# Reading an antibody interface with GpW

The target is the GpW protein of Desulfoluna spongiiphila: MAYTQDDLSAVQTAIISLATGKRVVRVMLSSGKTIEYDTAGLKDLKTLRSEIQAELNAAAGKRRFFRTVTSKGL

The starting binder is an antibody Fv: VH: DVKLVESGGGLVKLGGSLKLSCAASGFTFSSYTMSWVRQTPEKRLELVATIGSSGIITYHPDTMKGRFTISRDNAKNTLYLQMSSLKSEDTALYYCARFSLGPDYFESYWGQGTTLTVSS VL: DVVMTQTPLSLPVSLGDPASISCRSSQSFLDINGNTNLHWYLQKPGQSPKLLIYKVSNRDSGVPDKFSGSGSGTDFTLKISRVEAEDQGVYFCSQQFGMIITFGGGTKLEIK

Predicted complex (target, then binder):
Amino acid sequence: MAYTQDDLSAVQTAIISLATGKRVVRVMLSSGKTIEYDTAGLKDLKTLRSEIQAELNAAAGKRRFFRTVTSKGL
Amino acid sequence: DVKLVESGGGLVKLGGSLKLSCAASGFTFSSYTMSWVRQTPEKRLELVATIGSSGIITYHPDTMKGRFTISRDNAKNTLYLQMSSLKSEDTALYYCARFSLGPDYFESYWGQGTTLTVSS
Amino acid sequence: DVVMTQTPLSLPVSLGDPASISCRSSQSFLDINGNTNLHWYLQKPGQSPKLLIYKVSNRDSGVPDKFSGSGSGTDFTLKISRVEAEDQGVYFCSQQFGMIITFGGGTKLEIK
């Protein structure tokens, strides 16, 4: 299932919550999945943020490239 | 034009419940994260809750958690705040707001607010 | 939690004089793009807050260039080069990270 901007926002919220003193955060994704992180998992949470951002960037570029190719192919 | 109109405020006794509404127009409501922000009598601004565009993902500060629930109905372009176990410190002007944060931009839209007064 | 501390709380200023408002955050945060999402609002009497400056130093559309923002890390400043009567109100700094939004305590600017 593809990530959404809401997913990026949720992960960013969780990162700041851990950085400001929460021992454990629960991240709910738009898929309905819930993943729990503690301070030891902060690196993994930042990795998830990077993965989500990369997928969102690729989807934006893919839609732009797809429309351009389709227009020229006609 | 973006327009946010809050309603449902009033006078409520300690421990009571109230549901606020915000009617949204002038933008594609279902595409945006939405927030409730309150302003106390001392003029302090406090986030009450934030909800993602689909309504699945929410955030409540710890001071609000368990007593306040943000929700939305994208078919009706309406944002909600269900409040329960009301305390005197919940007396405030409650704003519906849209904070649109991007890599290179930021936009801020606020309603006029609806007043909640909690009395003993 | 991130605490935003504004100083001064009250700022009486003579007409035409400069003004400076400080905002300090308890922690330094950058988003994934390296940006600080610190914003400044003005709330005039009887009105909702209005955006002045976003992302530290960018003026919102229609905001006069007498308003300028600066800072980095935990320390941020709003400057008004020449205060006029219409600049009176309460100024708030705010920081956003994900779904979390925090506000400073406000600075009331009044013409002396």

The site centres on the target helix running through Asp6, Ala10, Thr13, Ile16 and Thr20. It also includes Lys22, the stretch from Met28 to Ser30, and helical residues Arg49 and Gln53. Target residues have no prefix, while H: and L: mark the antibody's heavy and light chains, each numbered sequentially. All structures and changes in binding here come from computation, not measurement.

## The light-chain loops and Asp6

How would you characterise the impact of L:Phe29 to Ser with L:Gly98 to Lys on the bound state? It is predicted to be destabilised, so the starting design stays. L:Phe29 rests against Ile16, Ala19 and Thr20, while L:Gly98 grazes Ser9, Gln12 and Thr13. The variant cannot be placed reliably, but lost aromatic packing or crowding beside the helix could be responsible.

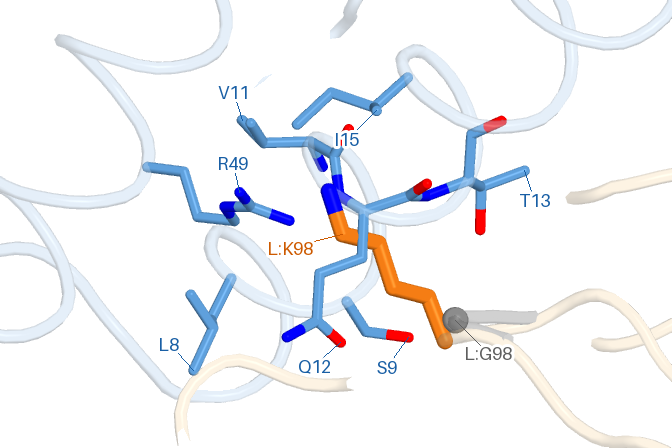
L:Gly98 to Lys is overlaid on the earlier pose near Ser9, Gln12 and Thr13, with the old residue gray, the new one orange and the target blue. Each close-up shows one of several predicted models, with close polar atoms joined by dashes; the text follows the consensus of the predictions, so the two can differ.

Does L:Ile32 to Leu with L:Ile100 to Arg help or hurt? It hurts predicted binding and is dropped. The original side chains meet Arg49 and Gln53, and Thr13, respectively. The new contacts are uncertain, though a long, charged arginine may fit poorly where isoleucine lies against Thr13.

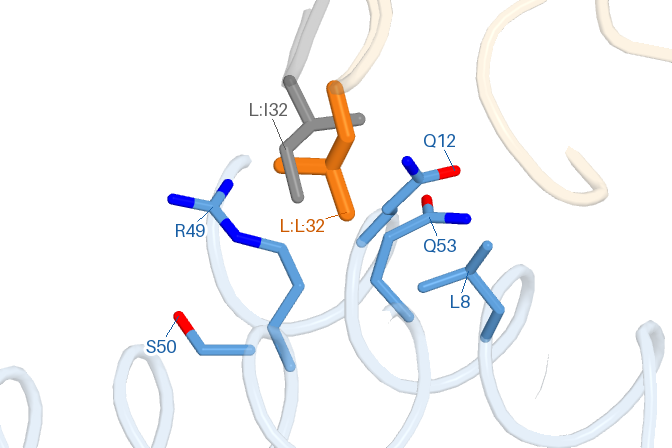
L:Ile32 to Leu is shown beside Arg49, Ser50 and Gln53.

Is H:Ser53 to Gln with L:Ile32 to Val an improvement over the best design so far? No, its predicted binding is on par, and neither substitution is kept. H:Gln53 retains the backbone hydrogen bond to Asp6 but trades the side-chain bond for packing. L:Val32 touches Gln53 but loses Arg49, and the contacts of H:Ile56 with Ser30 and H:Ile57 with Met28 disappear.

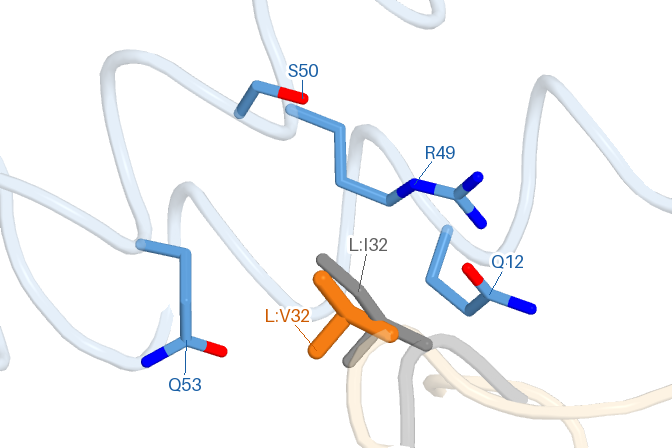
L:Ile32 to Val is shown with Gln12, Arg49, Ser50 and Gln53.

## Around Ala10 and the neighbouring strand

What does L:Met99 to Phe do to the bound state? The modelled complex is greatly stabilised, making this the best design so far. Methionine lies against Ser9, whereas phenylalanine covers Asp6, Ser9 and Ala10 and preserves the backbone hydrogen bond to Thr13. The broad, rigid ring probably fits the surface left open by the small serine and alanine.

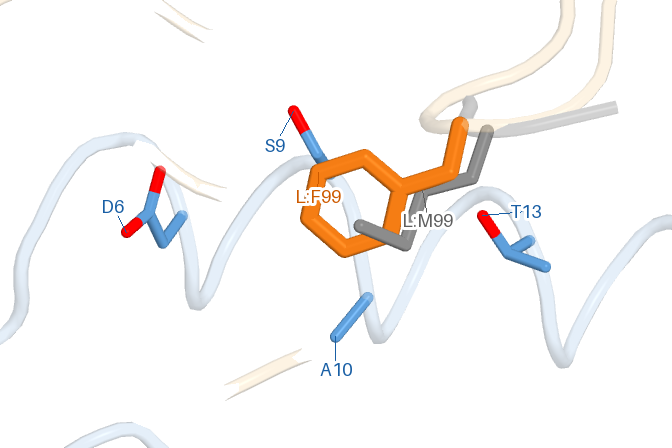
L:Met99 to Phe is shown with Asp6, Ser9, Ala10 and Thr13.

Does H:Ile57 to Val help or hurt? It hurts in the prediction, so isoleucine stays. Isoleucine spans Asp6, Ala10, Met28, Leu29 and Ser30, but valine retains only Leu29. The extra carbon apparently provides the reach to bridge helix and strand.

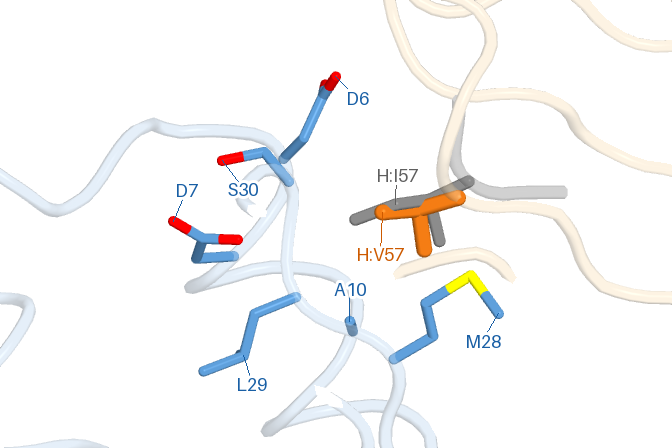
H:Ile57 to Val is shown among Asp6, Ala10, Met28, Leu29 and Ser30.

Is H:Ile56 to Lys with L:Ile32 to Val an improvement? Yes, predicted binding improves, and both carry forward. H:Ile56 leans on Ser30, whereas lysine only brushes Met28 and Ser30. L:Val32 keeps Arg49 and Gln53 but gives up the Ser50 contact that isoleucine makes in this background. These contacts do not explain the gain, and neither substitution can be credited alone.

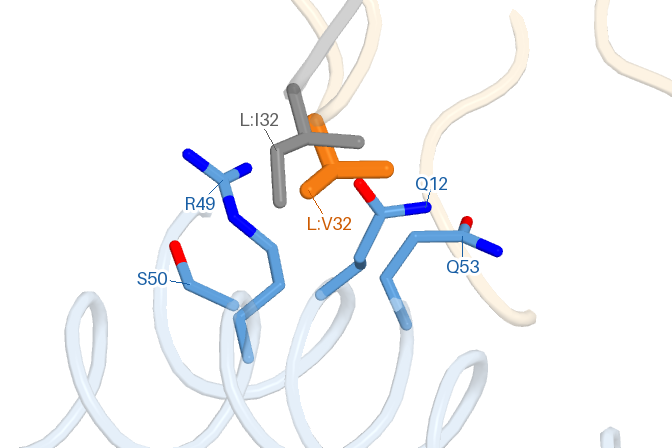
L:Ile32 to Val appears near Gln12, Arg49, Ser50 and Gln53.

## CDR-H2 and the light-chain flank

How do H:Gly52 to Phe and H:Lys56 to Thr affect the bound state? It is predicted to be strongly destabilised, and both are discarded. H:Gly52 sits just within reach of Asp6, as H:Lys56 does of Met28 and Ser30. No dependable arrangement emerges for the variant, but a ring replacing glycine could crowd the loop that holds Asp6.

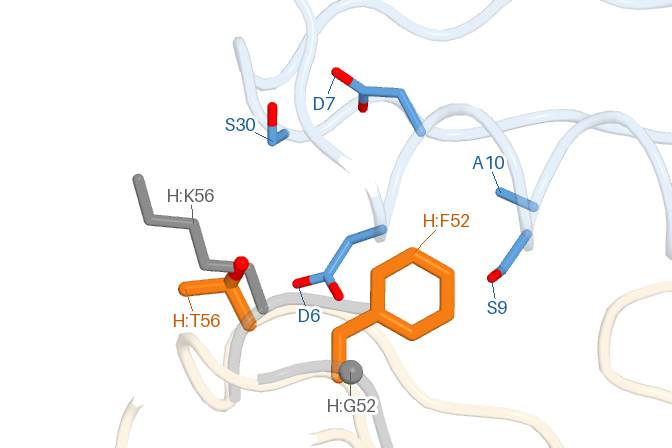
H:Gly52 to Phe and H:Lys56 to Thr are overlaid on the earlier pose near Asp6, Ala10 and Ser30.

Does H:Ser54 to His with L:Val32 to Asn help or hurt? It hurts computed binding and is not kept. H:His54 preserves the backbone hydrogen bond to Asp6. L:Asn32 still meets Arg49 and Gln53 and adds hydrogen bonds to Arg49 and Ser50. The contacts leave the decline unexplained, although new hydrogen bonds do not always repay the cost of removing water from polar groups.

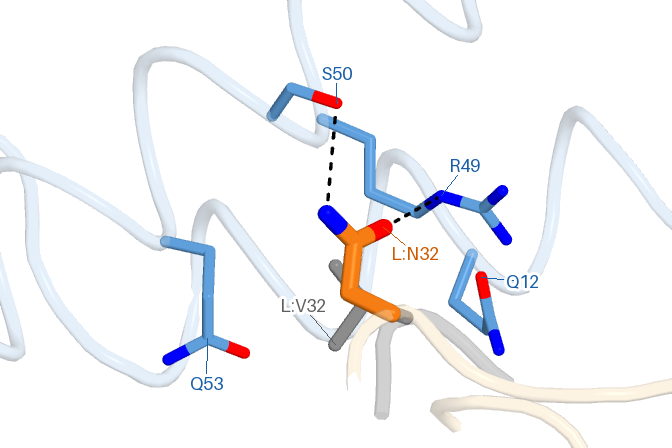
L:Val32 to Asn is shown beside Arg49, Ser50 and Gln53.

Is H:Gly52 to Leu with H:Ser53 to Leu an improvement? No, it is a large predicted step backward and is set aside. Beforehand, H:Gly52 skims Asp6, and H:Ser53 hydrogen-bonds to it through both backbone and side chain. The new geometry is uncertain, but leucine cannot replace the hydroxyl's bond, and bulk at H:52 may again interfere.

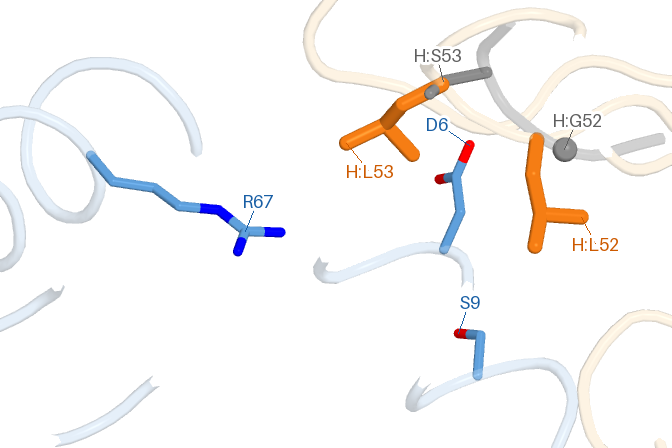
H:Gly52 to Leu and H:Ser53 to Leu are shown with Asp6, Ser9 and Arg67.

How would you characterise the impact of L:Phe29 to Arg with L:Gly98 to Arg? The modelled bound state is strongly destabilised, so neither stays. L:Phe29 now rests on Ile16, and L:Gly98 lightly touches Ser9, Gln12 and Thr13. The variant has no trustworthy placement; arginine may suit neither the hydrophobic patch nor the space beside the helix.

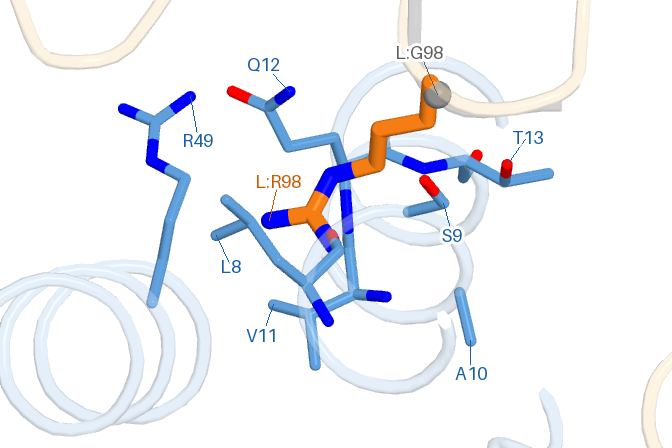
L:Gly98 to Arg is overlaid on the earlier pose near Ser9, Gln12 and Thr13.

## Along the central helix

Does H:Thr33 to Ser with H:Leu101 to Ile help or hurt? It helps predicted binding, and both join the best design so far. Serine loses threonine's faint touch on Asp6, while isoleucine just reaches Gln5 where leucine has no lasting contact. Elsewhere, L:Phe29 gains packing with Ile15, L:Val32 with Leu8, and the L:Leu30 backbone hydrogen-bonds to Arg49. The benefit may therefore be indirect, through a reseating of the antibody.

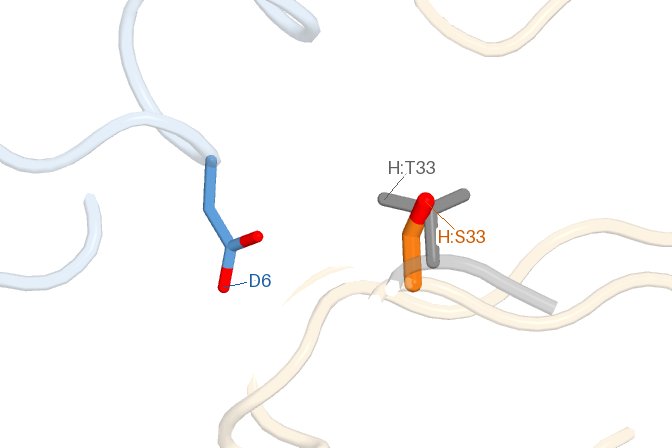
H:Thr33 to Ser is shown beside Asp6.

Is H:Ile57 to Gln with L:Gly98 to Leu an improvement? No, predicted binding falls sharply, and the pair is dropped. H:Ile57 nestles against Asp6, Ala10, Leu29 and Ser30, while L:Gly98 skirts the helix. The resulting contacts are unresolved, but a polar amide in that packing site and bulk in place of glycine are both plausible causes.

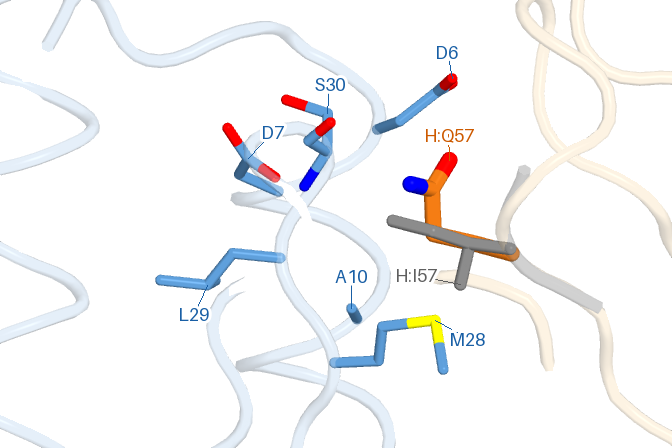
H:Ile57 to Gln is overlaid on the earlier pose near Asp6, Ala10, Leu29 and Ser30.

What do L:Gly98 to Pro and L:Ile100 to Arg do to the bound state? It is predicted to be greatly destabilised, so neither is retained. Both original residues meet Thr13, glycine only lightly, and the variant cannot be positioned with confidence. Proline may distort the loop whose backbone bonds to Thr13, and arginine may spoil the adjacent packing.

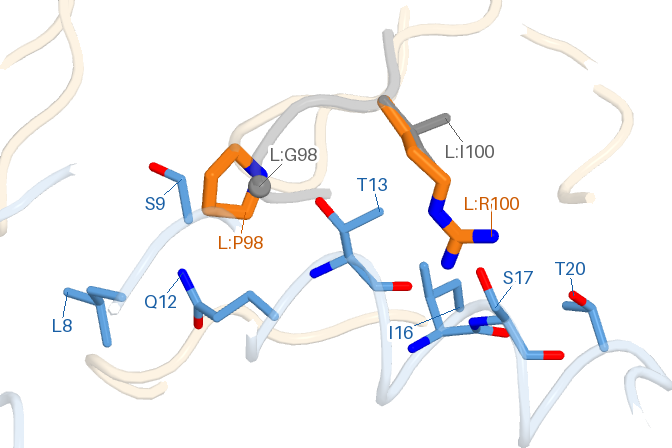
L:Gly98 to Pro and L:Ile100 to Arg are overlaid on the earlier pose near Ser9, Thr13 and Ile16.

Does H:Ser53 to His with H:Tyr59 to Leu help or hurt? It hurts modelled binding and is discarded. Histidine keeps serine's hydrogen bonding to Asp6 and adds packing against Thr4 and Asp6, but H:Ser54 loses its backbone bond there. Leucine scarcely reaches Thr13, on which tyrosine rests. These losses seem to outweigh the added packing.

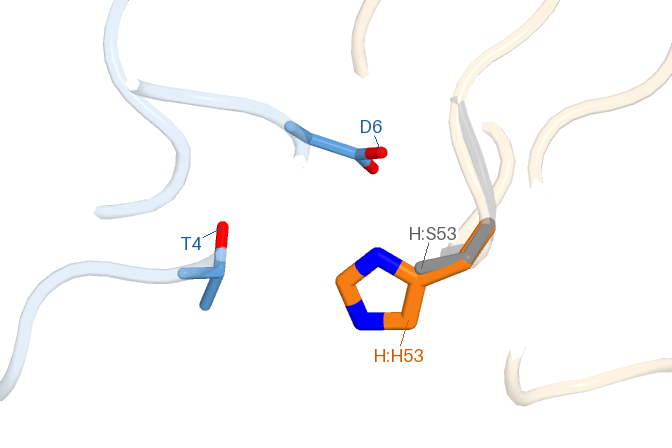
H:Ser53 to His is shown with Thr4 and Asp6.

Is H:Ile57 to Pro with L:Leu30 to Ile an improvement? No, it is a large step backward in predicted binding and is not kept. Proline loses Leu29 and Ser30 and only grazes Asp6 and Ala10. L:Ile30 lacks the backbone hydrogen bond to Arg49, and L:Val32 loses its Leu8 packing and a backbone bond to Gln12. Both flanks of the interface appear to loosen.

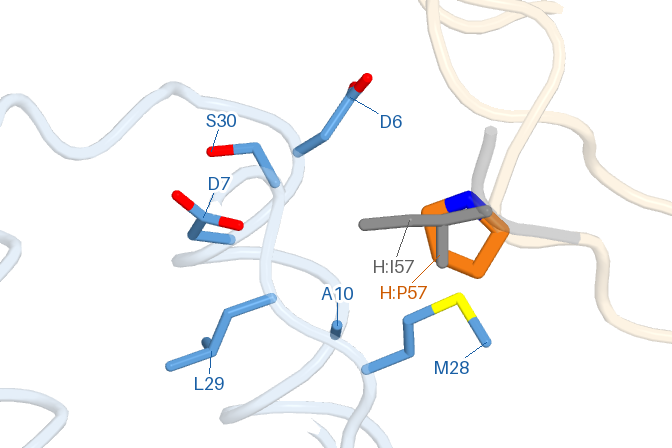
H:Ile57 to Pro is shown among Asp6, Ala10, Leu29 and Ser30.

## The whole interface

The best design overall carries H:Thr33 to Ser, H:Ile56 to Lys, H:Leu101 to Ile, L:Ile32 to Val and L:Met99 to Phe. It is predicted to bind far better than the start.

Its sequence is: VH: DVKLVESGGGLVKLGGSLKLSCAASGFTFSSYSMSWVRQTPEKRLELVATIGSSGKITYHPDTMKGRFTISRDNAKNTLYLQMSSLKSEDTALYYCARFSIGPDYFESYWGQGTTLTVSS VL: DVVMTQTPLSLPVSLGDPASISCRSSQSFLDVNGNTNLHWYLQKPGQSPKLLIYKVSNRDSGVPDKFSGSGSGTDFTLKISRVEAEDQGVYFCSQQFGFIITFGGGTKLEIK

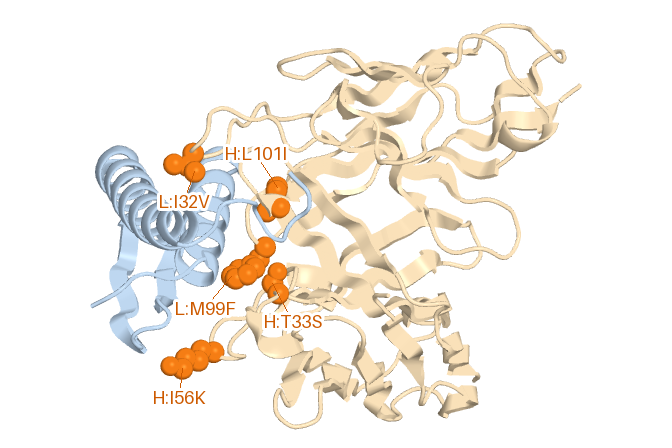
The final complex shows the target in pale blue and the binder in pale orange, with substituted side chains as orange spheres.

The predictions favor close hydrophobic packing along the target helix. The clearest evidence, from single substitutions, supports phenylalanine at L:99 over Ser9 and Ala10, and isoleucine at H:57 between helix and strand. H:Tyr59 and L:Ile100 cover Thr13, aromatic L:Phe29 and L:Phe97 cover Ile16, and compact L:Val32 meets Leu8, Arg49 and Gln53.

Polar contacts frame this packing. H:Ser53 and H:Ser54 hold Asp6, the CDR-L3 backbone bonds to Thr13, the L:Leu30 backbone to Arg49, and H:Lys56 to the backbone of Ser30, while H:Asp62 forms a salt bridge with Lys22.

The predictions also favor keeping glycine at H:52 and L:98 and avoiding arginine at L:29 and L:100, though these lessons come only from paired substitutions. They argue against shortening H:Ile57, and against assuming that extra hydrogen bonds make a better design.